# Designing an antibody Fv against a Sulfolobales peptidase A2 domain-containing protein

Target sequence (possibly a single domain of the protein): MSLNPSKKTLKVIKFSDFYGNLIPLLKIRFECPKLGRDKLVLGLIDTGSRYTVVNKYTANECFTEDEMRSRYVDRVIINNREYYRYSFRFSFPQLDEISWNFNAAIIEYNPYPEEIVPAVILGREDFLRNIIVCMYKSEWMTLYID

Starting Fv: VH: QVQLQESGPGLVKPSETLSLTCTVSGFSVSSYPNHWVRQAPGKGLEWLGVILPDEKTFYNTPFTSRLTISVDTSKNQFSLKLSSVTAADTAVYYCARLGFFYLDHWGQGTLVTVSS VL: EIVLTQSPDFQSVTPKEKVTITCRASQSVEFLLHWYQQKPDQSPKLLIKHAEELASGIPSRFSGSGSGTDFTLTINSLEAEDAATYYCQQLLGSPLTFGQGTKLEIK

A model of the two together, with the target as the first chain:
């Protein structure tokens, strides 16, 4: 199947350069009821991740246990461990504020949220199923919304 | 509690080497990129360089021939050496830790005066 | 190198006024533009990260906006303790750079 960019919103986004480490990042408005507003975080586009992941510290900053329980969806296996997935709203300022509800696993992978790694890992089953991403020499990417 | 503290001589003679140490606590010096920034009296902030967790260093272009940044993991410290100083190197020197693309914690700064 | 140019360089302001400071990047930095506050005789303090997110403990009278090349820091009702120099900073592209600073003084 060939790409048809004339039918979709085209966005061109430069990779972030972290001292030579070229990183495909997106800005995300992540819903955050405990703050009373959306929290702005960075998400890594990761074709190596089947599922979308939200850092546990970010989720805890934004939701109470009762709120998390009401969002439960299912269980998944990641690296031979069982994780629960929850439904969250993600909005993308760089993609004309398009908003999706994605299922995400809550995983603790950095004890210092937003310090060296992104708060969200955007995976194949939720994020990449809804968008076409073309990457050019790790310098920029183009994104098309179907 | 994350803290950074600069230490070193407040007075350095011209042509000598300025040497400063930043002692960090509340985190491992090898877990974050760590920076040196300076501010000449009445002037703005000037980025000097960074040492990464793998000890790779990057220096601001004017300083590449004179600046060395190093780390001592056993003491939880990183250091700055600036050779062949002149009066133009008189400044308050700050150490700072890099978060995700921003400097999230800074030391209190130490004034170094270069004078005969 | 990405150059950040702030405006104005200096502003004399009255308490309770709304103050706006701008930062223009020589090329796009997406949302990776941050603001610092430096009070007299103090080290800089992170004020706003990622263009518009307030750092922990920062009063809500501060806000940030912008993307790409044009960014704005706003103080909606100036307090006396807000007299300081404000710097923007980017690290989308290496090396890390600061704007030249904007000094606010109380009139």
């Amino acid at each position: 199947m060939s790409l048809n960019p004339s039918k979709k919103t085209l966005k061109v986004i430069k990779f972030s350069d972290f001292y030579g480490n070229l990183i495909p990042l997106l800005k995300i408005r992540f819903e955050c009821p405990k703050l009373g507003r959306d929290k702005l975080v960075l998400g890594l586009i990761d074709t190596g991740s089947r599922y979308t992941v939200v850092n546990k510290y970010t989720a805890n900053e934004c939701f109470t246990e009762d709120e998390m329980r009401s969002r439960y969806v299912d269980r998944v296996i990641i690296n031979n461990r069982e994780y629960y997935r929850y439904s969250f709203r993600f909005s993308f300022p760089q993609l004309d504020e398009i908003s999706w509800n994605f299922n995400a696993a809550i995983i603790e992978y950095n004890p210092y949220p937003e310090e060296i790694v992104p708060a969200v890992i955007l995976g194949r089953e939720d994020f990449l199923r809804n968008i076409i991403v073309c990457m050019y020499k790790s310098e920029w990417m183009t994104l098309y919304i179907d | 509690q994350v803290q950074l503290q600069e230490s070193g001589p407040g007075l350095v003679k011209p042509s000598e080497t300025l040497s400063l140490t930043c002692t960090v606590s509340g985190f491992s010096v090898s877990s974050y990129p760590n920076h040196w920034v300076r501010q000449a009296p009445g002037k703005g902030l000037e980025w000097l360089g960074v040492i990464l967790p793998d000890e790779k260093t990057f220096y601001n272009t004017p300083f590449t021939s004179r600046l060395t940044i190093s780390v001592d993991t056993s003491k939880n410290q990183f250091s700055l050496k600036l050779s062949s100083v002149t009066a133009a190197d008189t400044a308050v020197y700050y150490c700072a830790r890099l978060g995700f693309f921003y400097l999230d914690h800074w030391g209190q700064g130490t004034l170094v005066t270069v004078s005969s | 190198e990405i150059v950040l140019t702030q405006s104005p360089d200096f502003q004399s302001v009255t308490p309770k006024e709304k103050v706006t400071i701008t930062c223009r990047a020589s090329q796009s930095v997406e949302f990776l533009l941050h603001w610092y506050q430096q009070k007299p005789d103090q080290s800089p303090k992170l004020l706003i990260k990622h263009a518009e997110e307030l750092a922990s403990g920062i009063p809500s009278r501060f806000s940030g906006s912008g993307s790409g090349t044009d960014f704005t820091l706003t103080i909606n009702s100036l307090e006396a303790e807000d007299a300081a120099t404000y710097y923007c900073q980017q690290l989308l592209g290496s090396p890390l750079t600061f704007g030249q600073g904007t000094k606010l003084e109380i009139k």

Binder residues carry H: for the heavy chain or L: for the light chain, and target residues have no prefix. Numbering is sequential along each chain, not by an antibody scheme.

The site centers on two aromatic residues, F18 in a strand and Y19 in the adjoining loop. In the starting design, CDR-H3 also reaches the hydrophobic L25, L42 and I116, while the light chain meets the basic K14, K27, R29 and K39. All structures and shifts in binding described here are computed, not measured.

## Trial 1: L:S94T

L:S94 in CDR-L3 rests against Y19, and threonine adds a methyl group to it. The variant is predicted to bind the target about as well as the starting design.

The threonine still touches Y19. Elsewhere, H:L98 reaches Y19, and hydrogen bonds appear from H:H35 to Y19 and from H:Y32 to E115, with no evident benefit. The methyl seems tolerated, but the change is not kept.

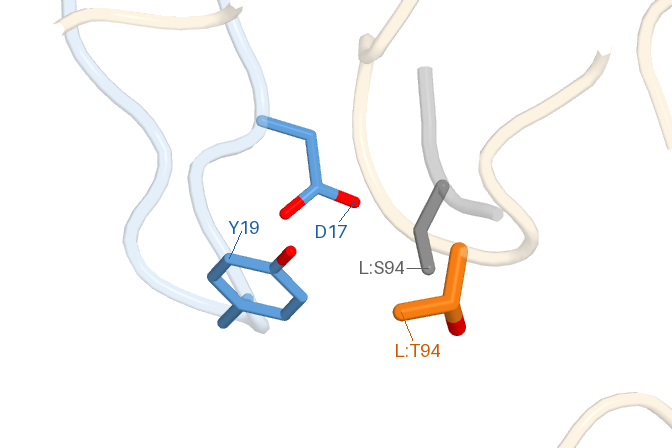
L:S94T beside D17 and Y19, with the old side chain in gray, the new one in orange and target residues in blue. These views use one predicted model apiece and draw its polar contacts as dashes; some don't hold up in repeat predictions, and the text doesn't count them.

## Trial 2: L:L91F

L:L91 in CDR-L3 touches both F18 and Y19. With phenylalanine there, the variant is predicted to bind less strongly than the starting design.

No reliable bound structure emerges. One inference is that the space beside the two target rings suits leucine but is too tight for a third ring. Leucine stays.

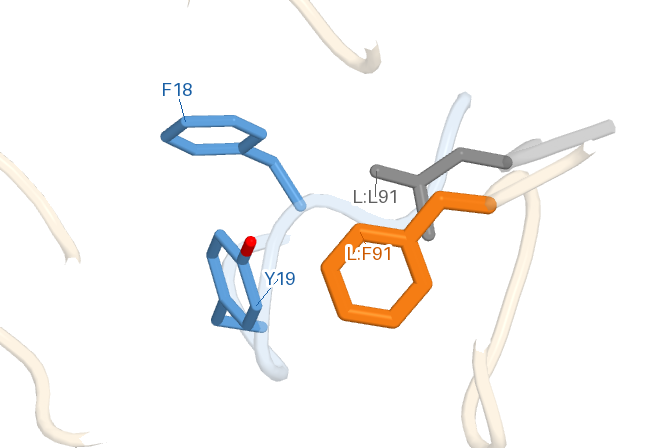
L:L91F with F18 and Y19.

## Trial 3: H:F58A/H:Y102I

H:F58 in CDR-H2 lies against Y19, while H:Y102 in CDR-H3 has no consistent target contact. For this pair of changes, the prediction is looser binding than the starting design.

The variant's placement is uncertain. Alanine removes a ring that helps cover Y19, a plausible cost, but the two changes cannot be separated here. Neither is kept.

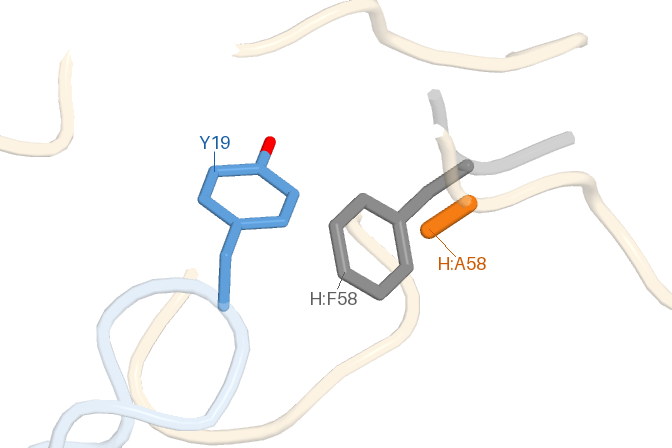
H:F58A with Y19.

## Trial 4: H:H35F/H:F101I

H:H35 in CDR-H1 only grazes Y19, whereas H:F101 in CDR-H3 contacts S16, F18, L25 and L42. With both replaced, the binder is expected to bind less tightly than the starting design.

The new contacts cannot be read with confidence. Isoleucine may fail to span the patch that the ring covers, or phenylalanine may fit poorly in place of the polar histidine. Both changes are dropped.

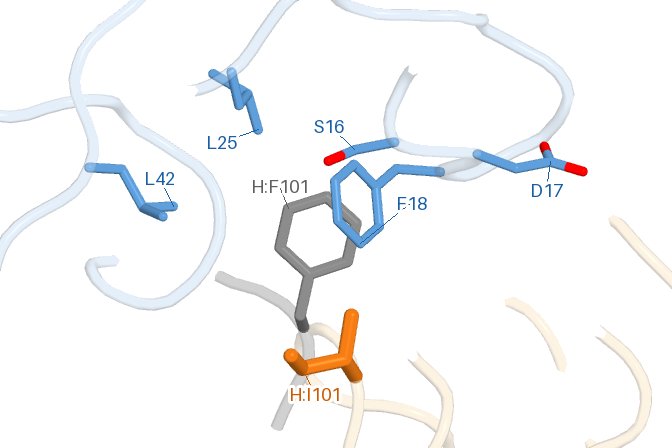
H:F101I with S16, D17, F18, L25 and L42.

## Trial 5: L:F31L

L:F31 in CDR-L1 sits against K27 and Q94. With leucine in its place, modelled binding appears diminished relative to the starting design.

There is no dependable model of this complex. Since leucine is also hydrophobic, the broad, flat face of the ring may be what suits the long lysine and glutamine side chains. Phenylalanine stays.

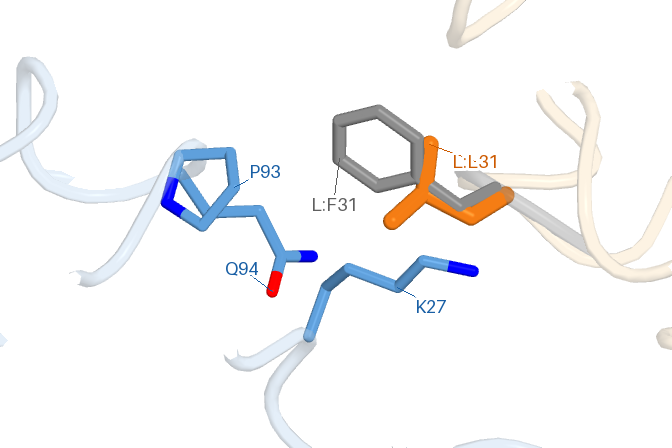
L:F31L laid onto the earlier design's pose, with K27, P93 and Q94.

## Trial 6: H:L98V/H:F100I

Both positions are in CDR-H3. H:L98 touches F18, while H:F100 contacts L25, L42 and the stretch from E115 to P118, and shares a backbone hydrogen bond with E115. For this variant, the interface is predicted to bind worse than that of the starting design.

The bound arrangement is unresolved. The shorter valine may fall short of F18, though either change could be responsible. Neither is carried forward.

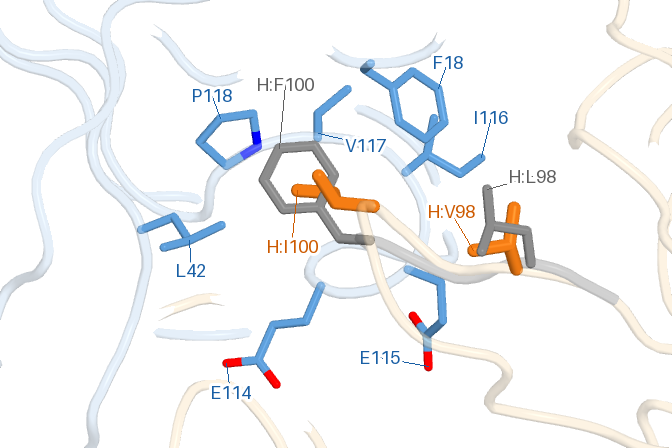
H:L98V/H:F100I with F18, L42 and E114 through P118.

## Trial 7: H:V50F

H:V50 in CDR-H2 is one of the side chains surrounding Y19. The phenylalanine variant is predicted to bind less avidly than the starting design.

It cannot be placed reliably on the target. With H:W47, H:L52 and H:F58 already around Y19, a larger residue probably crowds the pocket. Valine stays.

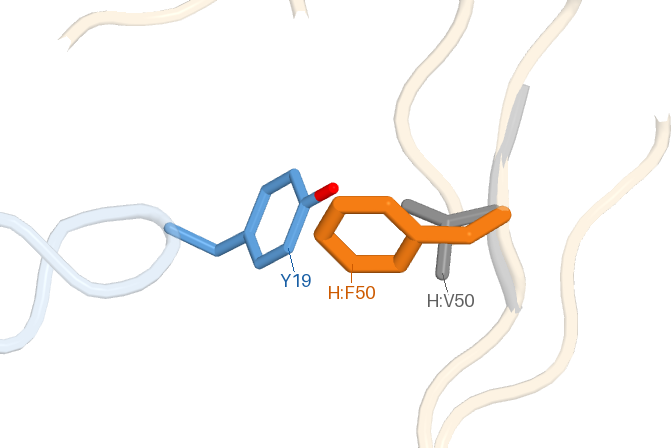
H:V50F laid onto the earlier design's pose, with Y19.

## Trial 8: H:F100V

H:F100, which spans L25, L42 and E115 through P118, now changes alone. In the computed assessment, the valine variant binds about as strongly as the starting design.

Valine touches only L42 and I116, and the hydrogen bond from L:Q27 to K14 is lost. The ring therefore seems to contribute less than its broad contacts suggest. This points toward H:L98V as the cost in trial 6, without proving it. The starting design remains the best design so far.

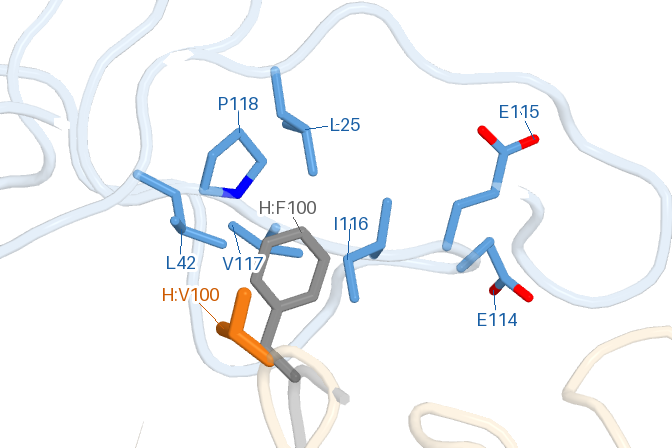
H:F100V with L25, L42 and E114 through P118.

## Trial 9: H:N34L/H:F100S

H:N34 in CDR-H1 has no lasting target contact, and H:F100 lies across L25, L42 and E115 through P118. For this pair, the prediction is tighter binding than the starting design.

H:S100 keeps the backbone hydrogen bond with E115 and also bonds through its side chain to the backbone of E114 and E115. H:L34 makes no regular contact with the target. A small hydroxyl may suit these backbone groups better than a ring does, but leucine could also help by packing within the antibody. Both changes are carried forward.

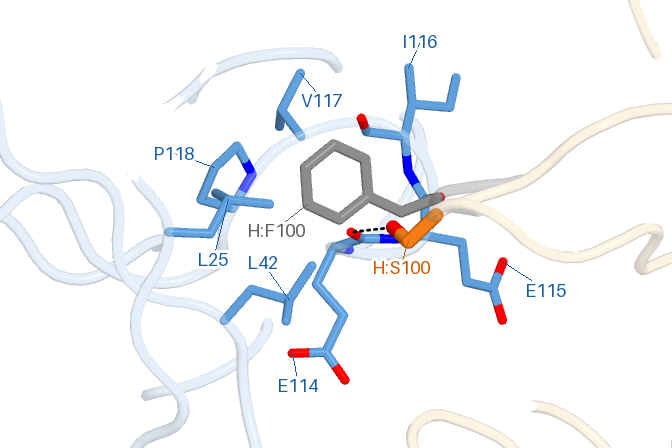
H:F100S with L25, L42 and E114 through P118.

## Trial 10: H:P53V

H:P53 in CDR-H2 makes no consistent contact with the target. With valine there, the binder is expected to bind more tightly than the best design so far.

Valine does not engage the target either. Elsewhere, hydrogen bonds involving backbone groups are gained between L:S28 and K14, L:H50 and K27, and L:S94 and D17, while H:P33 leaves F18 and H:F101 leaves S16. The effect looks indirect: removing proline may let the loop relax and the Fv settle differently. The change is kept.

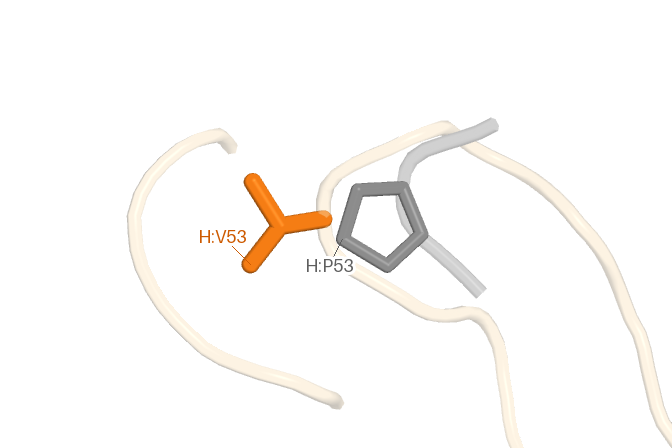
H:P53V, with no target residue close enough to draw.

## Trial 11: H:F58L

Leucine replaces the CDR-H2 ring that lies against Y19. In its presence, predicted binding appears greatly diminished compared with the best design so far.

No trustworthy bound structure is available, but this single change isolates the position. Y19 probably needs the reach or aromatic face of phenylalanine, a reading that also fits trial 3. H:F58 stays.

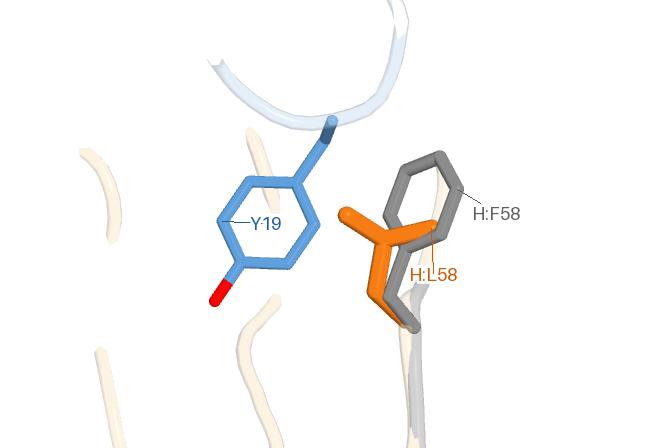
H:F58L laid onto the earlier design's pose, with Y19.

## Trial 12: L:P95N

L:P95 in CDR-L3 only brushes Y19. The asparagine variant is predicted to bind much like the best design so far.

The Fv shifts on the target, and asparagine finds no stable partner there. H:F101 reaches I116 and L:E53 forms a salt bridge with R37, but L:K49 approaches the like-charged K39. H:W47 loses Y19, H:L52 loses F18 and L:Q27 loses its bond to K14. Gains and losses may cancel, and the change is not kept.

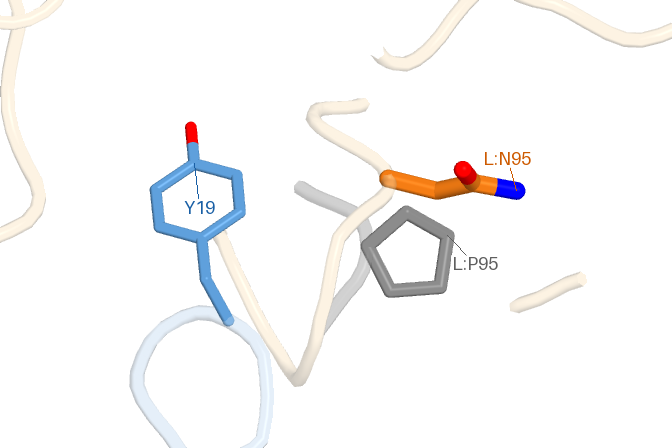
L:P95N with Y19.

## Trial 13: H:F27V/H:F58L

H:F27 in CDR-H1 has marginal contact with Y112, and H:F58 lies against Y19. The double variant is expected to bind far less avidly than the best design so far.

H:V27 has no persistent target contact, while H:L58 still touches Y19. H:H35 gains contact with Y19 and L:E53 pairs with K39, but H:L52 leaves F18, and L:Q27 and L:S28 lose their bonds to K14. Given trial 11, H:F58L could explain the drop alone, so merely touching Y19 seems insufficient. Both changes are dropped.

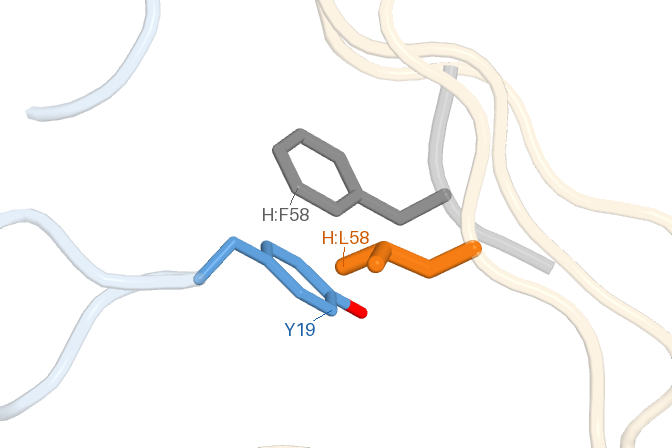
H:F58L with Y19.

## Trial 14: L:L92Q

L:L92 in CDR-L3 rests on K14 and S16, and its backbone hydrogen-bonds to S16 and D17. The glutamine variant is computed to bind more strongly than the best design so far.

Glutamine still lies against S16 and retains the backbone pairing with D17. It gives up the K14 contact and the bond to S16, but forms a hydrogen bond to the F15 backbone. An amide probably suits this accessible backbone better than a hydrocarbon does. The change is kept.

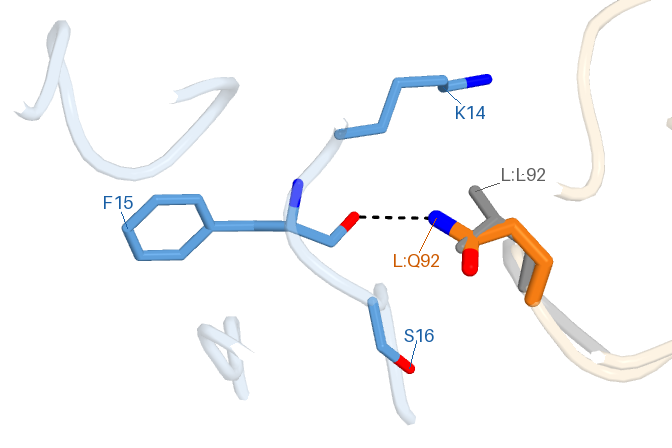
L:L92Q with K14, F15 and S16.

## The final design

The overall best design carries H:N34L/H:P53V/H:F100S/L:L92Q. It is predicted to bind far better than the starting design, and its interface is modelled with confidence.

Final Fv: VH: QVQLQESGPGLVKPSETLSLTCTVSGFSVSSYPLHWVRQAPGKGLEWLGVILVDEKTFYNTPFTSRLTISVDTSKNQFSLKLSSVTAADTAVYYCARLGSFYLDHWGQGTLVTVSS VL: EIVLTQSPDFQSVTPKEKVTITCRASQSVEFLLHWYQQKPDQSPKLLIKHAEELASGIPSRFSGSGSGTDFTLTINSLEAEDAATYYCQQLQGSPLTFGQGTKLEIK

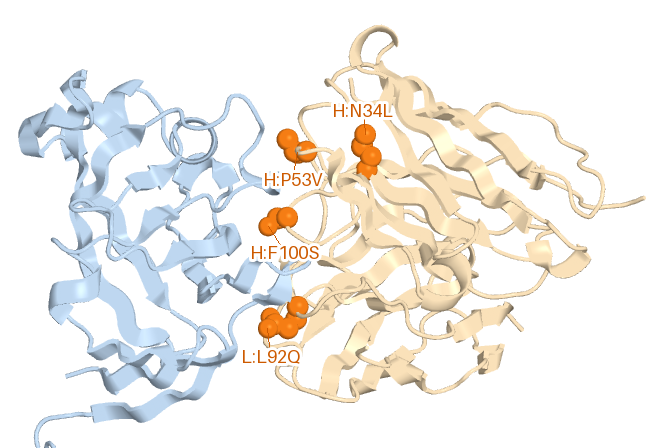
The final complex, with the target in pale blue, the binder in pale orange and side chains that differ from the start as orange spheres.

## What this target wants from a binder

The predictions favor a closely fitted hydrophobic cradle for F18 and Y19. H:W47, H:V50, H:L52, H:F58 and L:L91 surround Y19, while H:L98 meets F18 and H:F101 spans F18, L25 and L42. Phenylalanine is preferred to leucine at H:58 and also at L:31, beside K27. The case for retaining H:L98 and H:F101 is less certain, because it rests on paired changes.

Around this core, the predictions favor polar partners. L:Q27, L:S28 and L:E30 bond to K14, L:Q92 and L:S94 engage the backbone at F15, D17 and Y19, and L:E52 forms salt bridges with K27 and R29. H:100 needs no ring. Serine there is favored together with H:L34, although its hydrogen bonds are not evident in the final complex. Away from the contact surface, valine is preferred to proline at H:53.

The changes to avoid, by these predictions, are adding a ring at H:50 or L:91 and removing the one at L:31 or, above all, H:58.